The target was a CoA ester lyase from Actinomycetes.

Target sequence: MATACTLLFVPGDRPERFDKAVAAGPDVVVIDLEDAVAPGHKLVAREHVTRWLTDGGRAAVRVNSAGSQWYADDVAALATLGQRTGLVGVVLPMADDPQAATRLHQGTNVPVLALIETARGVLRASKIAEADGVVRLAFGALDFAADAGTDDPTTLAVARAQLVLASRAAGLEGPLDSVTTDVSSGGAAGADARSAEAVGMAGKLCVHPCQVGPVAAAFAPSPDQVEWARRVLSAGSAGGVTVMDDAMVDEPVLLRARRILQRAVGKDQS

Starting minibinder sequence: MSDRRRRAVERRLRRRMRRLKRQMRRRRDSDDDDADFFRFLWRKIMKLAERFGLPPEDWWFSSEDDFEDELRRR

In silico complex, binder last:
Amino acid sequence: MATACTLLFVPGDRPERFDKAVAAGPDVVVIDLEDAVAPGHKLVAREHVTRWLTDGGRAAVRVNSAGSQWYADDVAALATLGQRTGLVGVVLPMADDPQAATRLHQGTNVPVLALIETARGVLRASKIAEADGVVRLAFGALDFAADAGTDDPTTLAVARAQLVLASRAAGLEGPLDSVTTDVSSGGAAGADARSAEAVGMAGKLCVHPCQVGPVAAAFAPSPDQVEWARRVLSAGSAGGVTVMDDAMVDEPVLLRARRILQRAVGKDQS
Amino acid sequence: MSDRRRRAVERRLRRRMRRLKRQMRRRRDSDDDDADFFRFLWRKIMKLAERFGLPPEDWWFSSEDDFEDELRRR
Repeated sequence: MATACTLLFVPGDRPERFDKAVAAGPDVVVIDLEDAVAPGHKLVAREHVTRWLTDGGRAAVRVNSAGSQWYADDVAALATLGQRTGLVGVVLPMADDPQAATRLHQGTNVPVLALIETARGVLRASKIAEADGVVRLAFGALDFAADAGTDDPTTLAVARAQLVLASRAAGLEGPLDSVTTDVSSGGAAGADARSAEAVGMAGKLCVHPCQVGPVAAAFAPSPDQVEWARRVLSAGSAGGVTVMDDAMVDEPVLLRARRILQRAVGKDQS
Repeated sequence: MSDRRRRAVERRLRRRMRRLKRQMRRRRDSDDDDADFFRFLWRKIMKLAERFGLPPEDWWFSSEDDFEDELRRR
């Protein structure tokens, strides 16, 4: 989640869709217990996701909001999964409290993606990005526009810019941009992703498998970046010991070069 | 929340519902991915309408049963 460019949501009450979501090739599958799941299906969705992750599936999970009646049960179910399963992180919707994000991290023992989708969340984004356990910010434009009472491009641009600044100030990768709600052409998600990249976002939320490829392409490193990364890793291997160990990452330059090459390989697989 | 702000939110949500209807009609041979996507959008619109006190009695697909019937008709 900390460096992912594509996140694909799949409804938690549709377990027959989980493997297909993985096959679409996003960097992270997000099994949704929140907006994609009707209130009467929250319990069964929780059971489906828990079973699938225990049986070898790999995904993040979006829990219901911290103020909801389902939150405590969502967290309790995820707490049983631990590090031995494929649970790779948790998405906190409606994030506007740094302490709530830290408590979610502590309760689940996995990284938190804070989904910022209110005016209060935007104004507190620096503190949320600094919270223990938070590894990434994301933007929810639909909920934000409703909360702010406007979808004017200037207001949305300010919200996006604030999330970019909050992320960079906290040492995080740039935030994930909001979903695209037009699938009729397939080009809309790619165009939105290119706009997001230009303003400093570093990935995008997807809600249809057809969006994954175009979004991945928009965030792919340039040929010049790939060449630079190959040269850096070649030079670094002359020293031997400081190369190729996550536990032994001593140089930020080598880490950045590895991330660039990982993005280039992921692009080939979309 | 002011009446002007509520009306602005309502206009935007009605536009999104009309766009949703148009997309559903254009994708005649939709698969389960399309169905999940359309259901996500419909649920988001209805949840926002409820949150902002906008009763949906004259909105297209005001119930989940009506929405699912339209989805199957395609």

All structures were generated by modelling, and every effect on binding was predicted from them rather than measured.

## Candidate 1: A8R

Between the starting design and its A8R variant, neither was predicted to be the better binder. Ala8, in the binder's first helix, only grazed Gly149 in a target loop, and arginine did the same. The longer, charged side chain found no new partner, and the starting design remained the current lead.

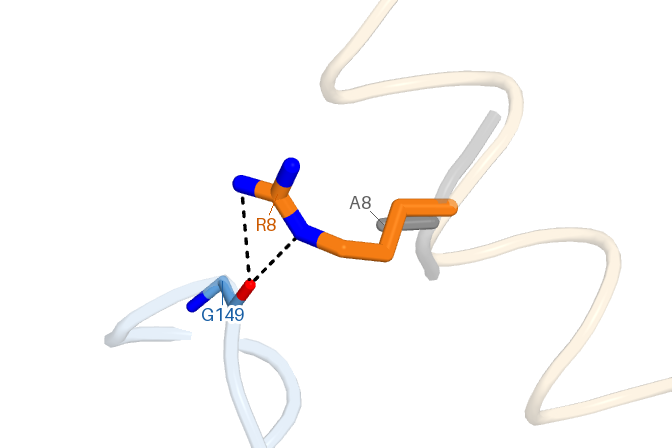
The A8R change near target Gly149, with the old side chain in gray, the new one in orange and target residues in blue. Dashes in these pictures mark polar contacts in a single prediction; the text goes by what most predictions agree on, which may be fewer bonds.

## Candidate 2: D33L

The next change was D33L, which greatly worsened predicted binding. Asp33, in the binder's second helix, had formed a salt bridge with target Arg17 and rested against His208 and Pro209. Leucine still touched Arg17 and Pro209 but could not pair with a charge. Nearby, binder Phe37 lost contact with target His208, and binder Phe40 with target Val207. The carboxylate thus appeared to help seat this helix, and the change was rejected.

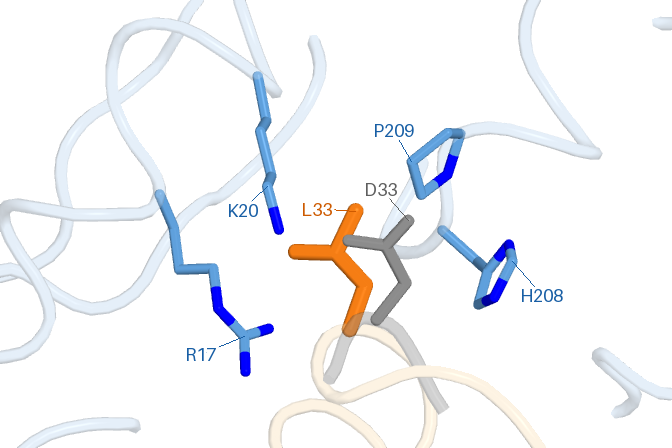
The D33L change with target Arg17, Lys20, His208 and Pro209.

## Candidate 3: R5L, D34E and R51Y

In the variant combining R5L, D34E and R51Y, the modelled interaction with the target was weakened. Leucine in the first helix gave up the hydrogen bond from binder Arg5 to the backbone of target Asp147. In the second helix, Glu34 lay against target Val183 instead of hydrogen bonding to His208 as Asp34 had, although binder Asp31 took up that partner. Tyr51 found no stable contact to replace the salt bridge from Arg51 to target Asp143. Each change removed a polar interaction, so none could be singled out, and none was kept.

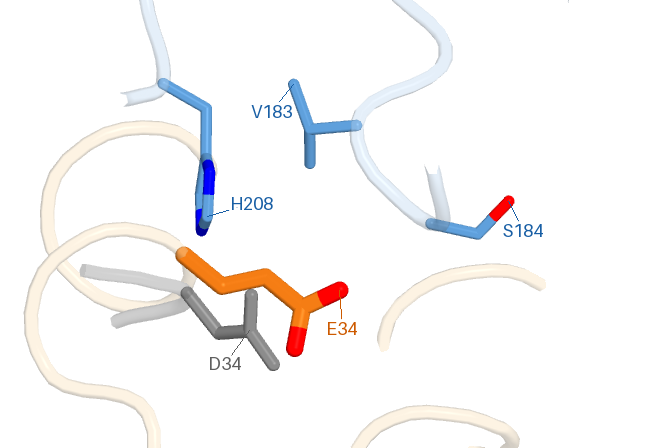
The D34E change with target Val183, Ser184 and His208.

## Candidate 4: R16A

Of the current lead and the R16A variant, neither emerged as the stronger predicted binder. Arg16, in the binder's first helix, had leaned on target Leu142, whereas alanine made no lasting contact. That packing seemed to contribute little, but removing it brought no advantage, and Arg16 stayed.

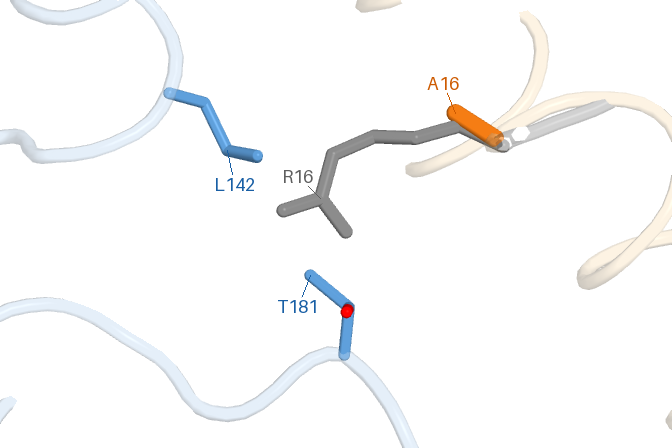
The R16A change with target Leu142 and Thr181.

## Candidate 5: L41V

The L41V change tended to worsen binding in the model. Both leucine and valine at this position in the binder's second helix touched target Thr181, so the contacts alone did not explain the decline. Valine is shorter and less favorable in helices, and either property may have mattered. Leu41 was retained.

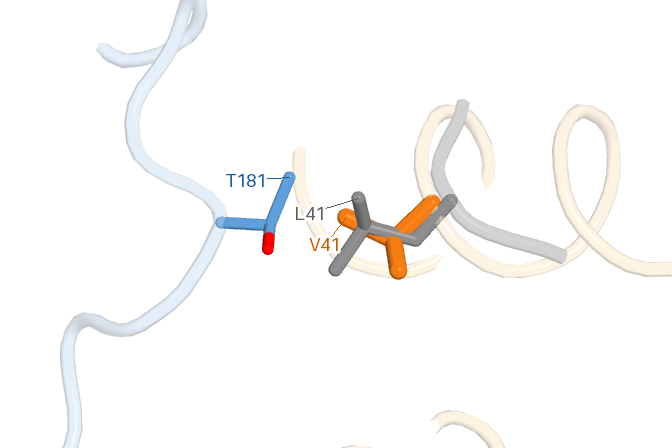
The L41V change beside target Thr181.

## Candidate 6: R15K

In the R15K variant, the predicted interaction was essentially preserved. Arg15, in the binder's first helix, had formed a salt bridge with Asp151 in a target loop. Lysine kept the positive charge but held no steady contact, suggesting that this ion pair was dispensable. The current lead was unchanged.

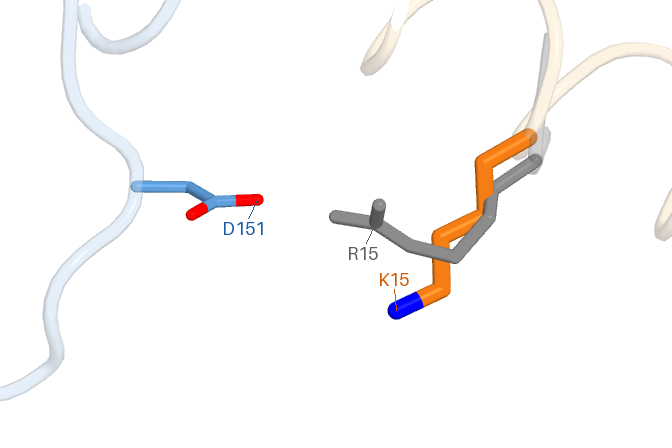
The R15K change near target Asp151.

## Candidate 7: D33Y

Of the current lead and the D33Y variant, the lead was by far the better predicted binder. Tyrosine kept none of the contacts that binder Asp33 had made with target Arg17, His208 and Pro209. Binder Asp34 took over the salt bridge to Arg17, but Phe37 and Phe40 again lost their packing against target His208 and Val207, respectively. Two larger, uncharged replacements had now disturbed the same region, which implied that a small acidic residue suited the site. Asp33 was kept.

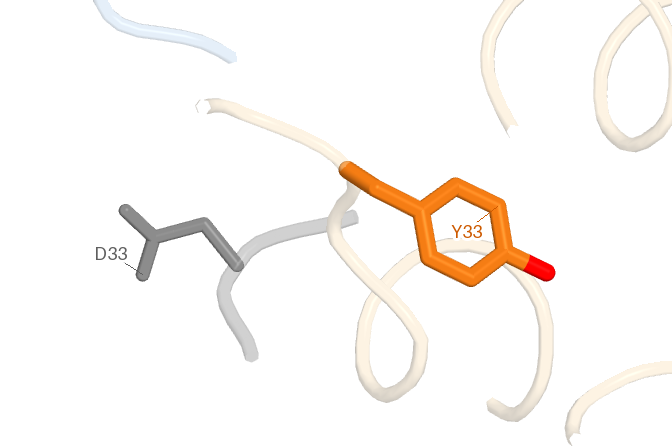
The D33Y change, with the old binder laid onto the new pose and no target residue close enough to be drawn.

## Candidate 8: E64Q

Next came E64Q, which left computed binding about where it was. Glu64, in the binder's third helix, had only brushed target Ala38, and the neutral glutamine made no consistent contact. The position appeared peripheral, and the change was not adopted.

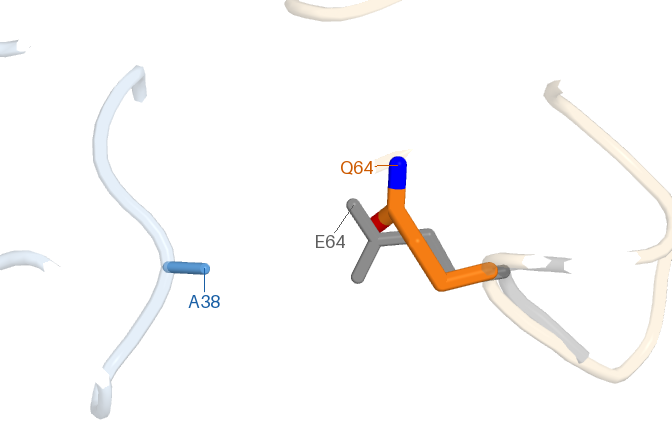
The E64Q change near target Ala38.

## Candidate 9: R5M

With R5M, the modelled interaction was largely maintained. Methionine could not reproduce the hydrogen bond from binder Arg5 to the backbone of target Asp147, and it only skimmed Gly149. That bond therefore seemed unnecessary, which hinted that the decline in candidate 3 owed more to the changes at positions 34 or 51. The current lead stood.

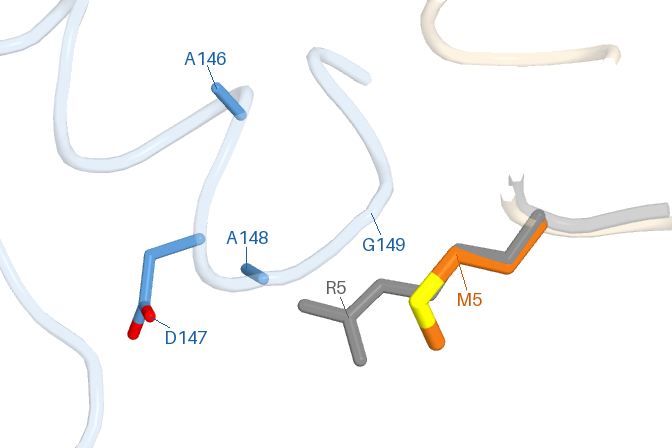
The R5M change with target Ala146, Asp147, Ala148 and Gly149.

## Candidate 10: V9Y, Q23K and L48R

Between the current lead and a variant carrying V9Y, Q23K and L48R, the prediction strongly favored the lead. The variant could not be placed reliably on the target, so only the former contacts could be read. In the binder's first helix, Val9 had lightly touched target Ala146 and Gly149, while Gln23 had hydrogen bonded to the backbone of target Thr181, Val183 and Ser184. Leu48, in the second helix, had sat against target Asp143 and Ala146. Added bulk near Ala146 or loss of the glutamine amide could have been responsible. All three changes were discarded.

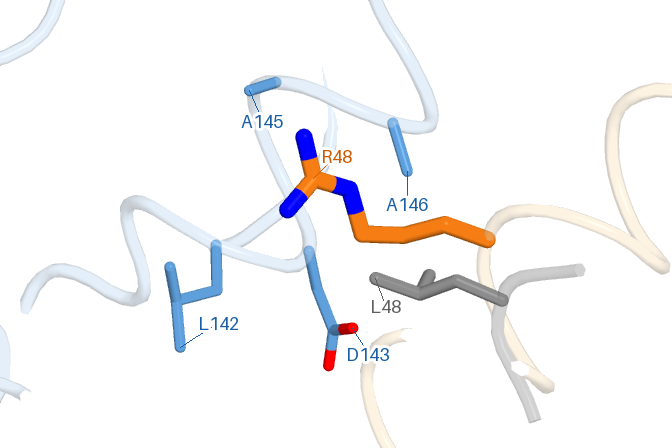
The L48R change with target Leu142, Asp143, Ala145 and Ala146.

## Candidate 11: R12V

The R12V change improved predicted binding. Arg12, in the binder's first helix, had lain against target Thr150 and Asp151 and formed a salt bridge with the latter. Valine gave up the ion pair, kept the packing and also touched target Ala145. Elsewhere, binder Phe38 gained contact with target Val183, and binder Lys44 with target Leu142, although Lys44 also came near the like charge of target Arg62. A compact nonpolar side chain probably fitted this surface better than a long, flexible one. The variant became the current lead.

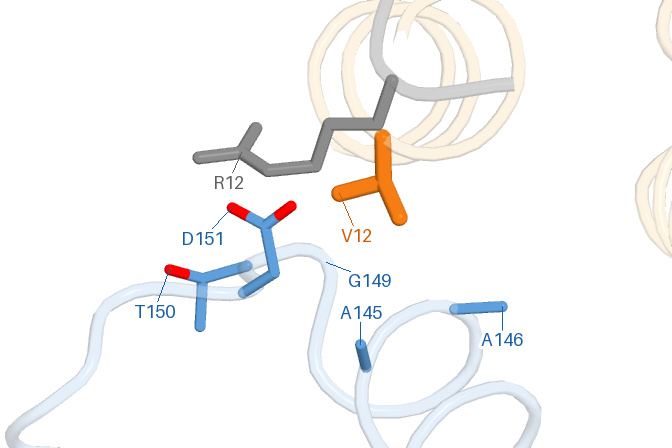
The R12V change with target Ala145, Ala146, Gly149, Thr150 and Asp151.

## Candidate 12: A8R

When A8R was introduced into the new lead, the computed interaction stayed about as strong. Binder Ala8 now packed against target Gly149, and arginine added a hydrogen bond to that residue's backbone. The bond may have been offset by the cost of ordering a flexible side chain. Ala8 was retained.

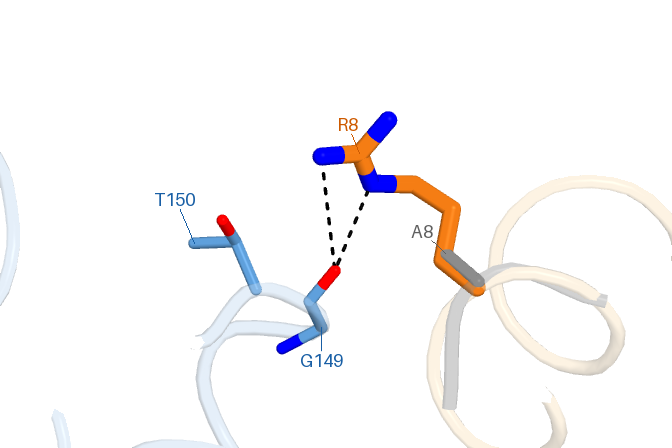
The A8R change with target Gly149 and Thr150.

## Candidate 13: R5F, F37A and K47R

Of the current lead and the variant with R5F, F37A and K47R, the variant was the better predicted binder. Binder Arg5 had by now both a backbone hydrogen bond and a salt bridge with target Asp147; phenylalanine instead lay on Ala148 and Gly149, whose minimal side chains can leave room for a flat ring. In the second helix, Ala37 lost the contact Phe37 had made with target Thr181 but kept those with Val183, Val207 and His208. Lys47 had paired with target Glu34 and Asp35, whereas Arg47 bridged Asp35 and Asp143. The gain could not be assigned to any single change, and all three were carried into the new lead.

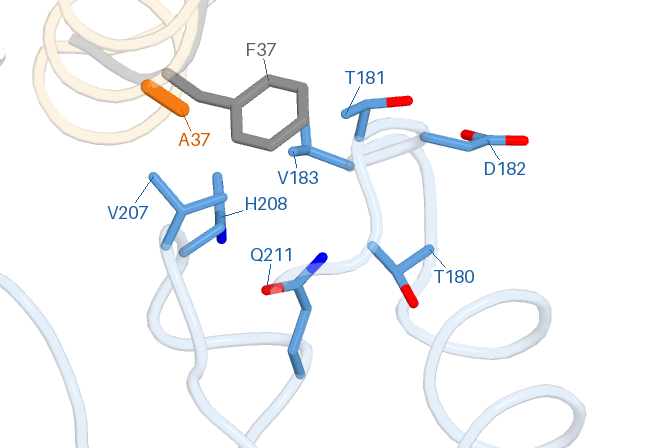
The F37A change with target Thr180, Thr181, Asp182, Val183, Val207, His208 and Gln211.

## Candidate 14: V9W, R16L and K44Y

This candidate combined V9W, R16L and K44Y, which together made predicted binding much worse. Binder Trp9 extended the contact of Val9 with target Ala146 to Ala145 and Asp151, while binder Val12 lost Ala145 and Thr150, possibly through crowding. Leu16 touched target Leu142 as Arg16 had. In the second helix, Tyr44 hydrogen bonded to target Asp143 but sacrificed the salt bridges from Lys44 to Asp35 and Asp143. Crowding and lost charge pairing were both plausible causes, and the current lead was kept.

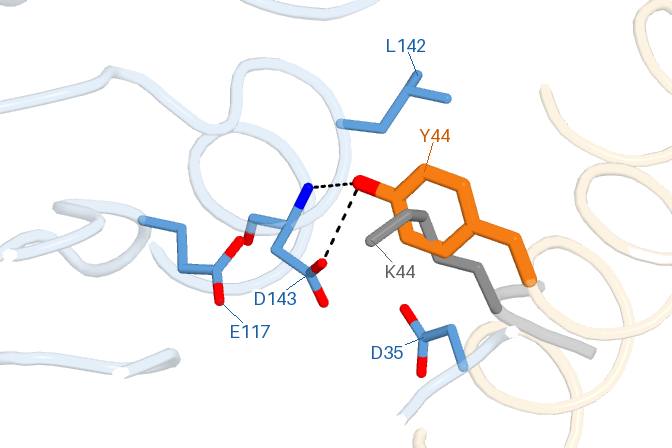
The K44Y change with target Asp35, Glu117, Leu142 and Asp143.

## Candidate 15: F40Y, K44Y and R47E

In the variant with F40Y, K44Y and R47E, all in the binder's second helix, the modelled interaction was greatly weakened. Tyr40 kept the packing of Phe40 against target Phe9, Ala36 and Val207 and added a hydrogen bond to Arg62. Tyr44 again traded the lysine's salt bridges for a hydrogen bond to target Asp143. Glu47 lost the arginine's bridges to target Asp35 and Asp143 and only grazed Asp35 and Pro39. Removing positive charge from this acidic patch, and adding negative charge, was the likeliest cause, although no change was isolated. None was adopted.

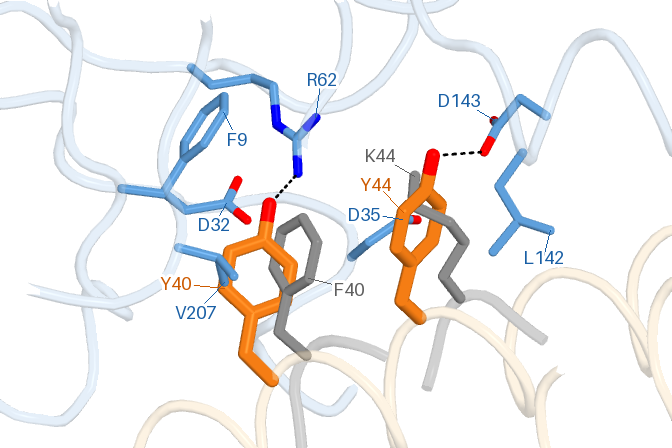
The F40Y and K44Y changes with target Phe9, Asp32, Asp35, Arg62, Leu142, Asp143 and Val207.

## Candidate 16: R47K

Between the current lead and the R47K variant, neither had a clear predicted advantage. Binder Arg47 had bridged target Asp35 and Asp143, and the restored lysine returned to Glu34 and Asp35. Either base apparently served, suggesting that the gain in candidate 13 came mainly from R5F, F37A or both. Arg47 was kept.

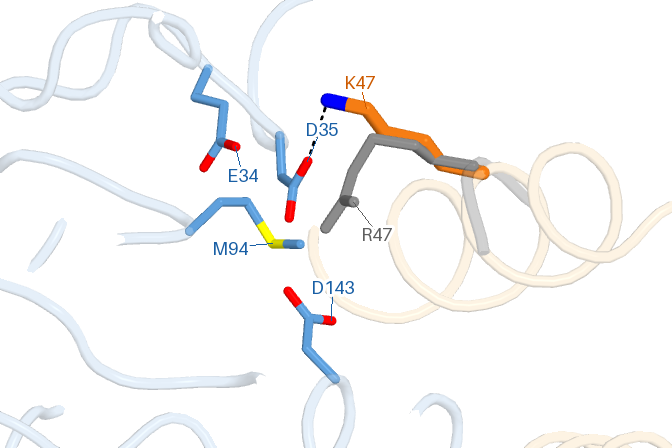
The R47K change with target Glu34, Asp35, Met94 and Asp143.

## What the predictions favored

The best design overall was candidate 13, which carried R5F, R12V, F37A and K47R. Its interface was modelled with confidence, and it was predicted to bind better than the starting design.

Final sequence: MSDRFRRAVERVLRRRMRRLKRQMRRRRDSDDDDADAFRFLWRKIMRLAERFGLPPEDWWFSSEDDFEDELRRR

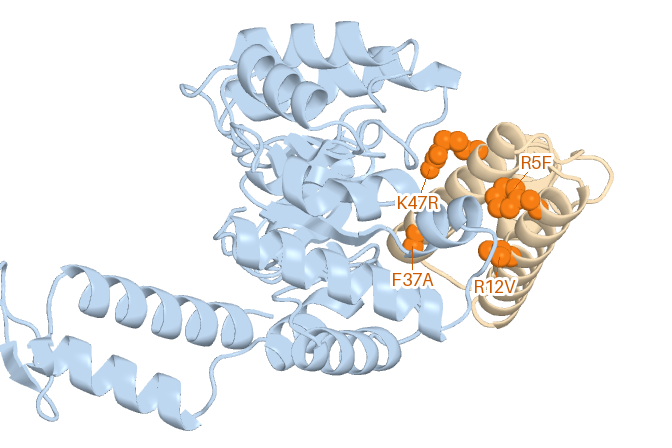
The final complex, with the target in pale blue, the binder in pale orange and side chains that differ from the start as orange spheres.

The predictions favored a second helix that matched two oppositely charged regions of the target. At one end, binder Asp32, Asp33 and Asp36 faced the basic patch of target Arg14, Arg17 and Lys20, and Asp33 tolerated neither leucine nor tyrosine. Further along, binder Lys44, Arg47 and Arg51 met target Asp35, Asp143 and Asp147, with lysine or arginine acceptable at position 47. Between these regions, the best design placed Ala37 and Phe40 against target Val207, and position 41 fared better as leucine than as valine beside target Thr181.

On the first helix, the predictions favored compact, nonpolar valine at position 12 against target Ala145, Thr150 and Asp151. Phe5 over target Ala148 and Gly149 belonged to an improved combination, as did Ala37, though neither was tested alone. Binder Gln23 and Leu48 also stayed at the interface, while positions 8, 15, 16 and 64 were indifferent to the single changes tried.

The models argued most directly against replacing binder Asp33 or shortening Leu41. Less certainly, since these changes came only in combinations, they argued against large aromatic residues at position 9 and against removing positive charge opposite the target's acidic patch. A new hydrogen bond did not in itself ensure better predicted binding.